Engineer: Which surface of the target does the binder cover, and what are the sequences?

The target, a lasso peptide biosynthesis PqqD family chaperone from Pseudonocardiaceae: MTLRLAEHVSLTSTADGAVLLDERTSRFWQLNPTGYTVLRTLLDGGDHDQVVGLLQTSSDVDPSQISADIADVVDQLCAAQLVVRR

The starting design, a 93-residue minibinder: SSEIKKILKRFLSKGPGFINIPELSEEFVEEEGDEDELEEEFEEYEEEFKKKNPNPEAKELAKKIRKQFDRLKKEGDPKAEIILIALLVVLAQ

This is the structural model for those sequences.
């Protein structure tokens, strides 16, 4: 899976995570630190398994639940037109 | 303000797992604010955000948010202005 930010969308790291801002529509989403790690890794060319591995080493959560959560957030970001799959 | 805090309590939810994506939209804004009051609230929380986040990335984000607020003010969209103020409140925590 390869992602990029949609046009006019900026991602800014903050003290408590990150903000995705759509500068065309003034819509935004706030990510917690885990969400920022997921998105940053995927934008930098990481794949789904790399992200699952990163989260699994820092959590007791089952890998299949982590995988489902990642897929869900990517789907939501795509549906909100904040990211684009390649 | 109390209206913004109500909006935040209704919007911000943390789902299960490690990813938490708050979604704010105009459908959760029940009242429109007076533009003078919105400008005052924006400036208040903009200052709070800059104080708590003195780094260059936060300053650049504040400029982007100000640009969006000014555009929404020109367009006459006070519900969207309120939503941007809510973003500043979240960031200033």
């Amino acid at each position: 899976m390869t992602l990029r930010l949609a046009e006019h969308v900026s991602l800014t790291s903050t003290a408590d995570g990150a903000v995705l801002l759509d500068e065309r529509t003034s819509r935004f989403w706030q990510l917690n630190p885990t969400g920022y790690t997921v998105l940053r890794t995927l934008l930098d060319g990481g794949d789904h398994d790399q992200v699952v591995g990163l989260l699994q080493t820092s959590s007791d959560v089952d890998p299949s639940q982590i995988s489902a959560d990642i897929a869900d957030v990517v789907d939501q970001l795509c549906a909100a037109q904040l990211v684009v799959r390649r | 303000s109390s209206e913004i805090k109500k909006i935040l309590k209704r919007f911000l939810s943390k789902g299960p797992g490690f990813i938490n994506i708050p979604e704010l939209s105009e459908e959760f804004v029940e009242e429109e604010g007076d533009e003078d009051e919105l400008e005052e609230e924006f400036e208040e929380y903009e200052e709070e955000f800059k104080k708590k986040n003195p780094n260059p990335e936060a300053k650049e984000l504040a400029k982007k948010i100000r640009k969006q607020f000014d555009r929404l003010k020109k367009e006459g969209d006070p519900k969207a202005e309120i939503i941007l103020i809510a973003l500043l409140v979240v960031l200033a925590q």

Analyst: It covers a small sheet and the neighboring helices. A binder loop and strand, residues 18 to 24, run along the target's F28 to N32 and reach helical residues such as T34, V73 and L77. The binder's third and fourth helices lie over the sheet, around target V19, E23, S26 and F28. All structures and effects here come from a structure prediction model, and real binding may differ.

Engineer: What does K64R do, in the binder's third helix?

Analyst: It is disfavored by the calculation. Lysine both lies against target E23 and forms a salt bridge with it. Arginine keeps the bridge but loses the packing, so matching the charge seems insufficient. The starting design remains the reference, the best so far.

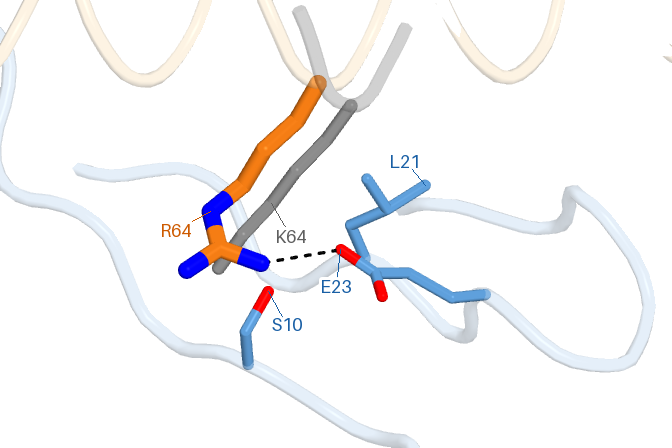
K64R near target S10, L21 and E23, with the old side chain gray, the new one orange and target residues blue. Dashes in these pictures mark polar contacts in a single prediction; the description keeps to bonds found in a majority of the models.

Engineer: And F18L, in the loop?

Analyst: This mutant is predicted to diminish binding. Phenylalanine rests among target T34, L55, V61 and I66, with backbone hydrogen bonds to N32 and T34. With leucine the binder shifts, and the residue ends up against target W29, L31, Q76 and L77. The smaller side chain may fail to anchor the loop.

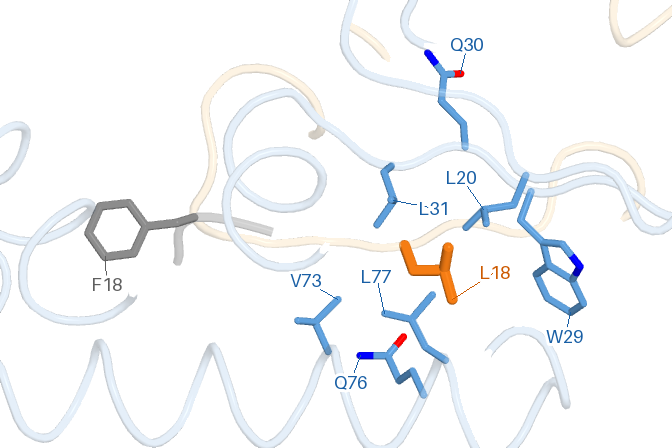
F18L near target W29, L31, Q76 and L77, with the old binder overlaid on the new pose.

Engineer: How does P22I fare, in the strand?

Analyst: It is favored by the calculation and becomes the reference. Proline only leans on target Q30, whereas isoleucine forms a backbone hydrogen bond with it, and binder L24 now pairs with target F28 too. Proline lacks an amide hydrogen, so replacing it probably lets the strand extend the target's sheet.

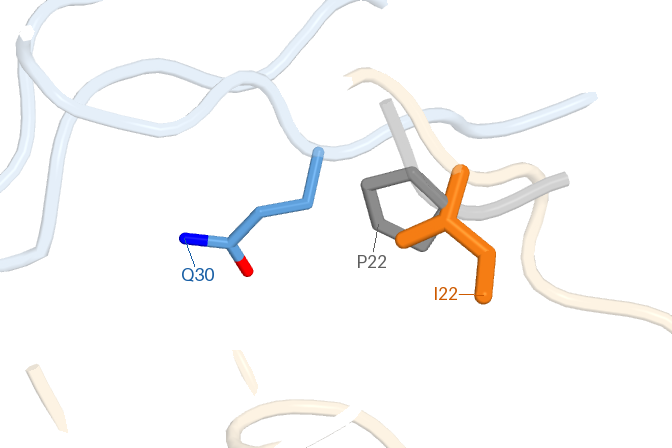
P22I beside target Q30.

Engineer: What about F18N on that background?

Analyst: The calculation disfavors it. Asparagine keeps the backbone bond to target N32, but loses the one to T34 and the ring's packing against T34, L55, S59 and V61. A small polar group is presumably a poor fit for this largely nonpolar patch.

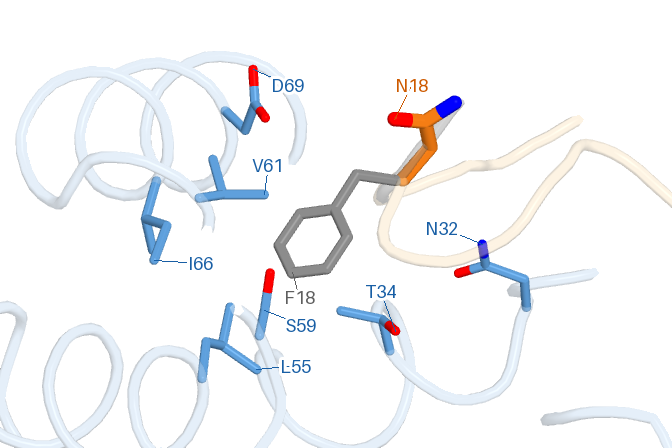
F18N with target N32, T34, L55, S59 and V61.

Engineer: And N20R in the loop, with Q93H at the C-terminus?

Analyst: Together they are predicted to diminish binding. Arginine preserves asparagine's contacts with target N32. Histidine, however, only grazes target A15 and D16, where glutamine hydrogen-bonds to T14 and the D16 backbone. That loss may be the cost, though neither substitution appears alone.

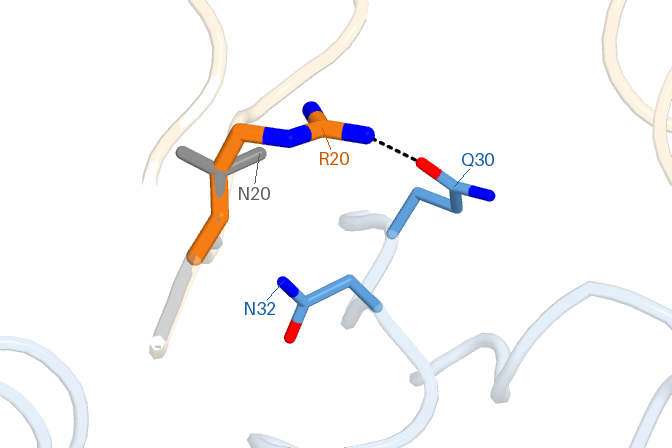
N20R near target Q30 and N32.

Engineer: What comes of L12D in the first helix and A86V in the fourth?

Analyst: The pair is strongly disfavored by the calculation. Leucine hardly reaches the target, and aspartate makes no lasting contact. Alanine sits against target F28, a contact that valine loses, and binder F18 also lets go of target T34. Either the added charge or the added bulk could be responsible.

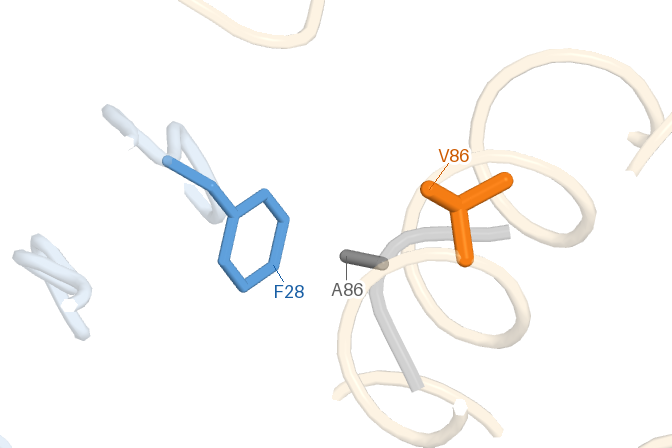
A86V beside target F28.

Engineer: How about F11M in the first helix with L61D in the third?

Analyst: Predicted binding diminishes. Methionine only brushes target Q30, which phenylalanine lies against. Aspartate trades leucine's packing on target T12 and L21 for a hydrogen bond to T12. A charge may be unwelcome beside these nonpolar groups, but the two effects cannot be separated.

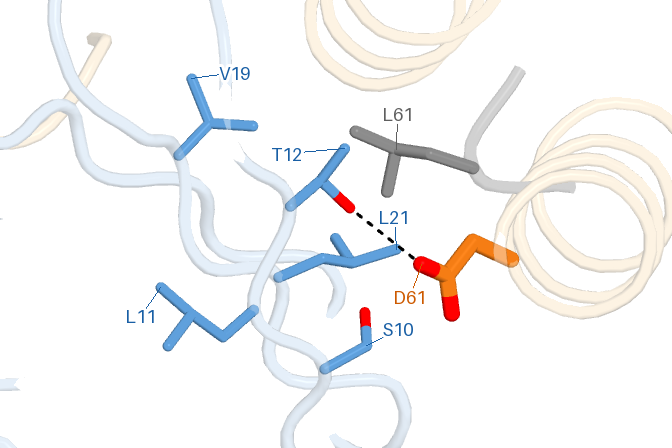
L61D near target T12, V19 and L21.

Engineer: And L12Q alone?

Analyst: The calculation is essentially indifferent, and the reference stays. Both side chains just skim target D16 and Q30, which suggests that this peripheral position does not need to be hydrophobic.

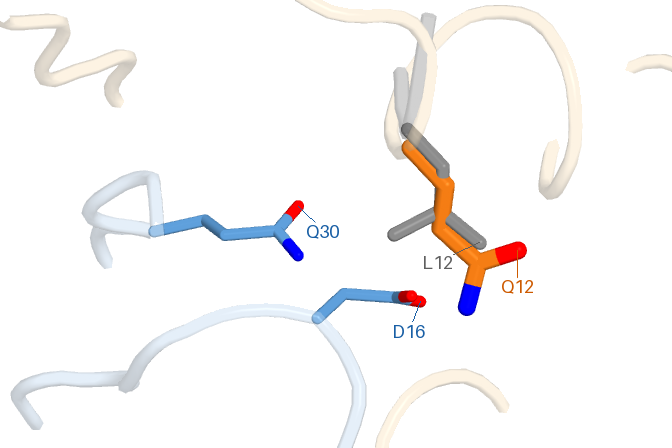
L12Q with target D16 and Q30.

Engineer: What happens with L24Y in the strand and A80T in the fourth helix?

Analyst: This mutant is predicted to boost binding, and both substitutions join P22I in the reference. Tyrosine keeps leucine's backbone pairing and packing with target F28 and adds a hydrogen bond to Q30, as a ring bearing a hydroxyl can. Threonine lightly touches target T25 and S26, where alanine has no stable contact. Binder E26 also gains a salt bridge with target R27. Tyrosine offers the more visible explanation, but the gain belongs to the pair.

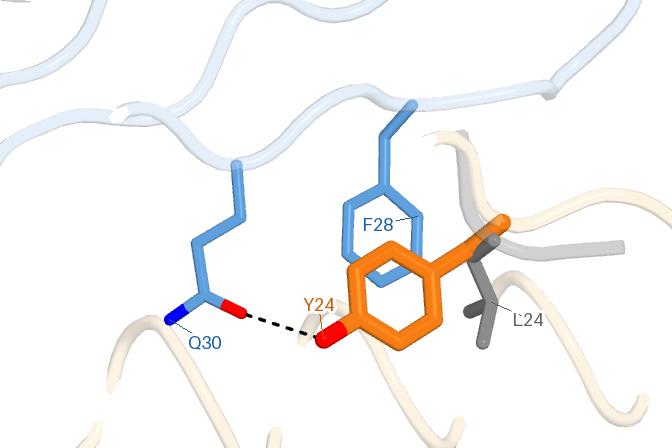
L24Y with target F28 and Q30.

Engineer: What of P16G in the loop with Q68V in the third helix?

Analyst: A large drop in binding is predicted. Neither residue at position 16 holds on to the target, though glycine could loosen the loop. Glutamine lies against target E23 and hydrogen-bonds to S26, while valine merely touches S26 and has no polar group to offer it. Either change could contribute.

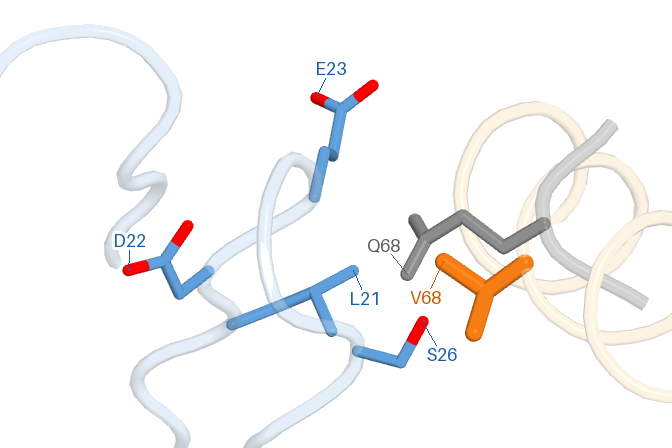
Q68V near target L21, E23 and S26.

Engineer: Suppose Q68V comes with E23D, in the binder's strand?

Analyst: That is heavily disfavored by the calculation. Aspartate retains glutamate's salt bridge to target R27 and its packing on W29, even adding a hydrogen bond to W29. Valine contacts target L21 and S26, again without the hydrogen bond. The new contacts apparently do not make up for what is lost.

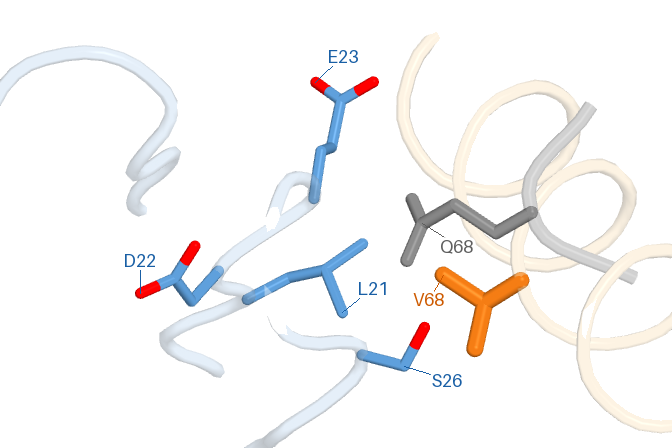
Q68V with target L21, D22, E23 and S26.

Engineer: And S25T, just after the strand, with K67R in the third helix?

Analyst: They are predicted to diminish binding sharply. Serine rests against target R27, but threonine does not, and the neighboring salt bridge from binder E26 disappears. Arginine just reaches target E23, while lysine has no persistent contact. Threonine's branching may disturb the loop, although the pair leaves that uncertain.

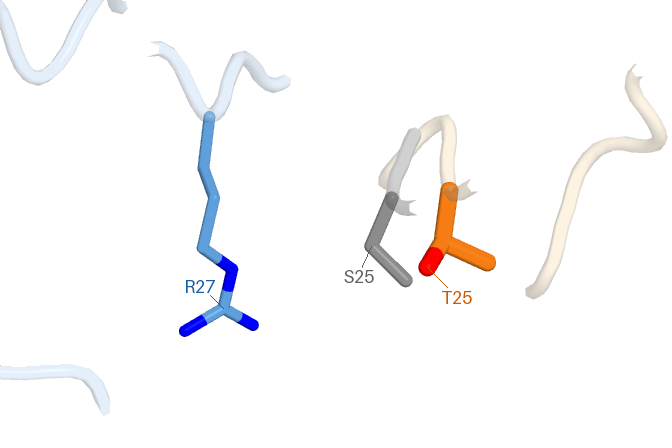
S25T beside target R27.

Engineer: How does E23D do with E46V, in the second helix?

Analyst: The calculation disfavors this mutant. Position 46 is off the interface with either residue. Aspartate packs against and hydrogen-bonds to target W29, but here neither it nor binder E26 bridges to target R27.

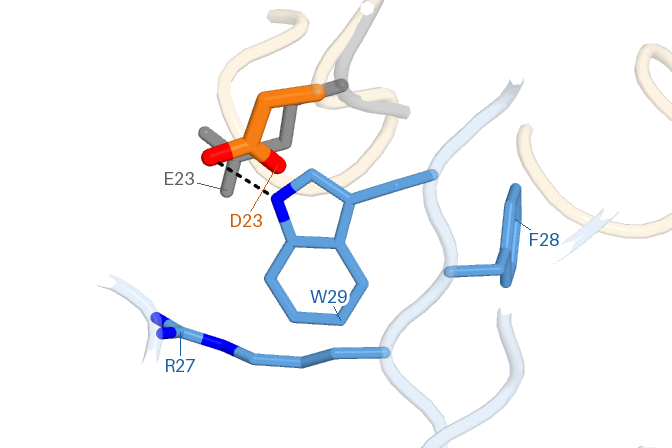
E23D near target R27, F28 and W29.

Engineer: And E23D by itself?

Analyst: Alone, it is strongly disfavored by the calculation. The bond to target W29 forms again, and the salt bridges to R27 are again missing. The shorter acid probably reaches R27 less reliably, since it manages to when paired with Q68V. The contacts do not explain why the penalty is milder with E46V.

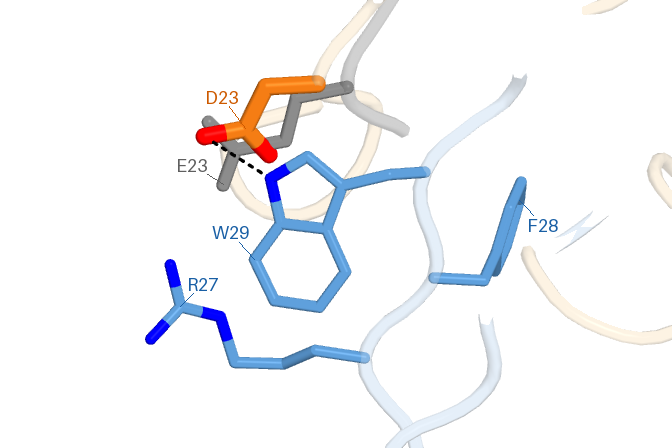
The lone E23D substitution with target R27, F28 and W29.

Engineer: What about Q68V with T80S?

Analyst: Predicted binding is greatly diminished. Valine keeps the contact with target E23 but not the hydrogen bond to S26. Serine skims only target S26, where threonine also skims T25. Every mutant carrying Q68V loses that bond and fares much worse, which points to glutamine's amide, though Q68V always has a partner.

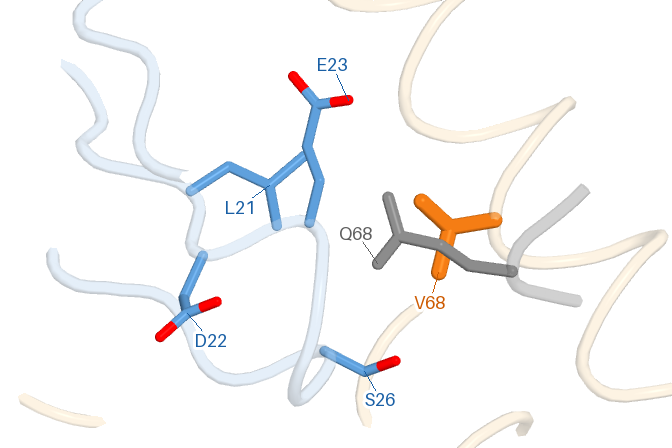
Q68V beside target E23 and S26.

Engineer: And I19G in the loop with I22P in the strand?

Analyst: The calculation disfavors them by a wide margin. Glycine gives up isoleucine's packing against target T34, D69 and V73, and proline removes the backbone bond to Q30. The binder shifts, and its F18 loses its bonds to target N32 and T34. The proline fits the earlier comparison at position 22, while glycine's share is unknown.

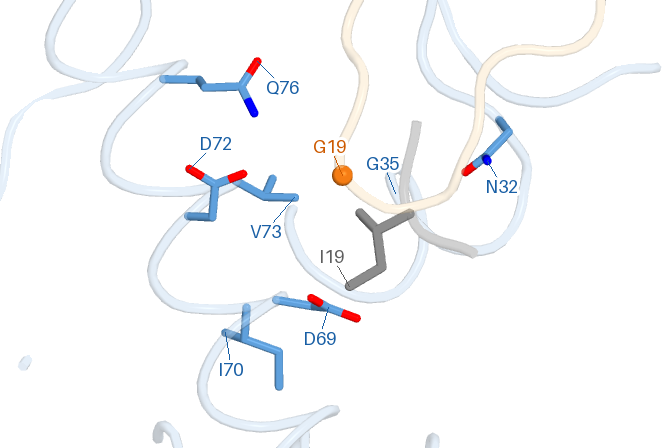
I19G near target N32, D69, I70 and V73.

Engineer: What does L91Q do, near the end of the fourth helix?

Analyst: It is predicted to diminish binding substantially. Leucine covers target V19, whereas glutamine leaves it and only brushes D16. Binder L87 loses target L21 as well. This part of the sheet seems to need a nonpolar partner.

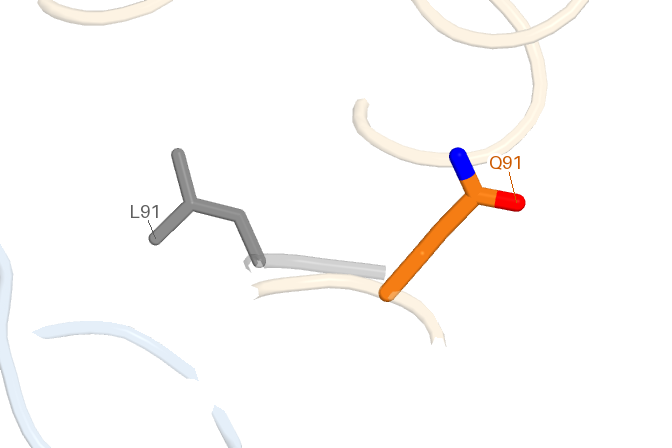
L91Q, with the old binder overlaid on the new pose and no target residue near enough to draw.

Engineer: How do F18M and I19Q fare together?

Analyst: They are strongly disfavored by the calculation. Methionine moves from phenylalanine's site to target V38, L55, D69 and V73, losing the backbone bonds to N32 and T34. Glutamine lies against target N32 and T34, giving up isoleucine's contacts with D69 and V73. The loop appears to reseat itself less well, and either substitution could drive that.

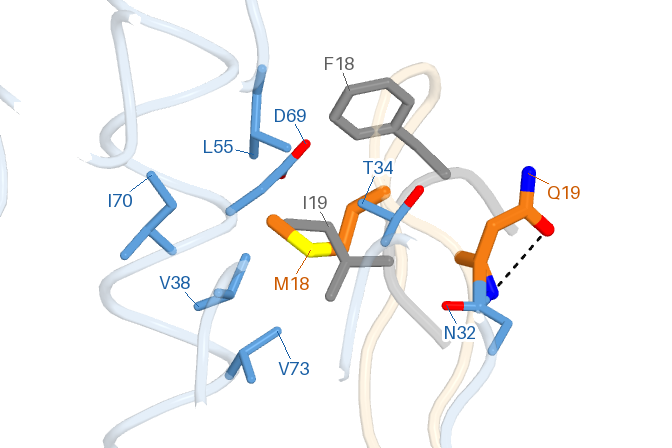
F18M and I19Q among target N32, T34, V38, L55, D69 and V73.

Engineer: And L87A, in the fourth helix?

Analyst: Binding is predicted to diminish greatly. Leucine spans target V19, L21 and F28, while alanine reaches only F28, and binder I83 and A86 lose their hold on that ring. The methyl group is probably too small to fill this hydrophobic patch.

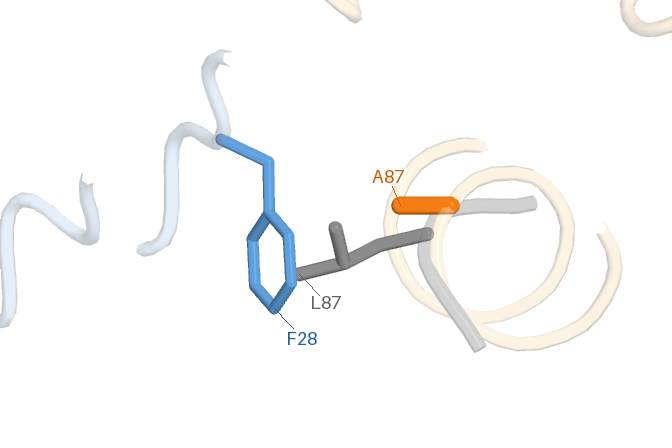
L87A beside target F28.

Engineer: Which design is best overall?

Analyst: The one carrying P22I, L24Y and A80T. The calculation favors it far above the starting design, and its predicted interface is confident.

Its sequence is: SSEIKKILKRFLSKGPGFINIIEYSEEFVEEEGDEDELEEEFEEYEEEFKKKNPNPEAKELAKKIRKQFDRLKKEGDPKTEIILIALLVVLAQ

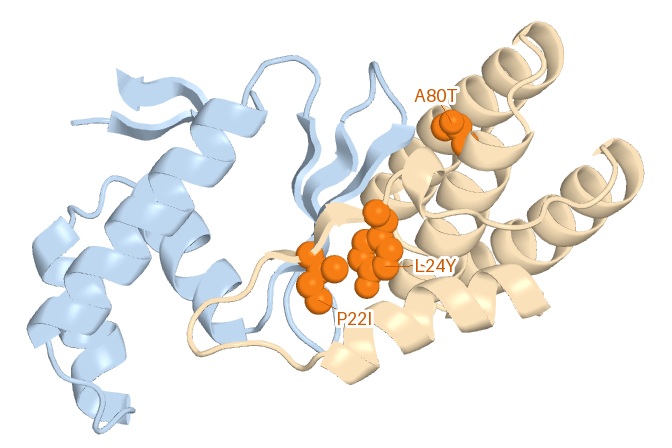
The final complex, with the target pale blue, the binder pale orange and side chains that differ from the start as orange spheres.

Engineer: So what does this target want from a binder?

Analyst: The predictions favor a strand that pairs with the backbone of target F28 and Q30, continuing from a loop bonded to N32. On the binder, that means isoleucine rather than proline at 22, phenylalanine at 18, and nonpolar I19 and I21 against the target's helices. Tyrosine at 24 is favored in combination with T80. Over the sheet, they favor leucines at 87 and 91, covering target V19, L21 and F28. Polar partners need the appropriate shape: glutamate at 23 for target R27, lysine at 64 for target E23, and probably glutamine at 68 for target S26. They argue against proline within the paired strand, smaller or polar replacements for the hydrophobic anchors, and assuming that side chains of equal charge are interchangeable.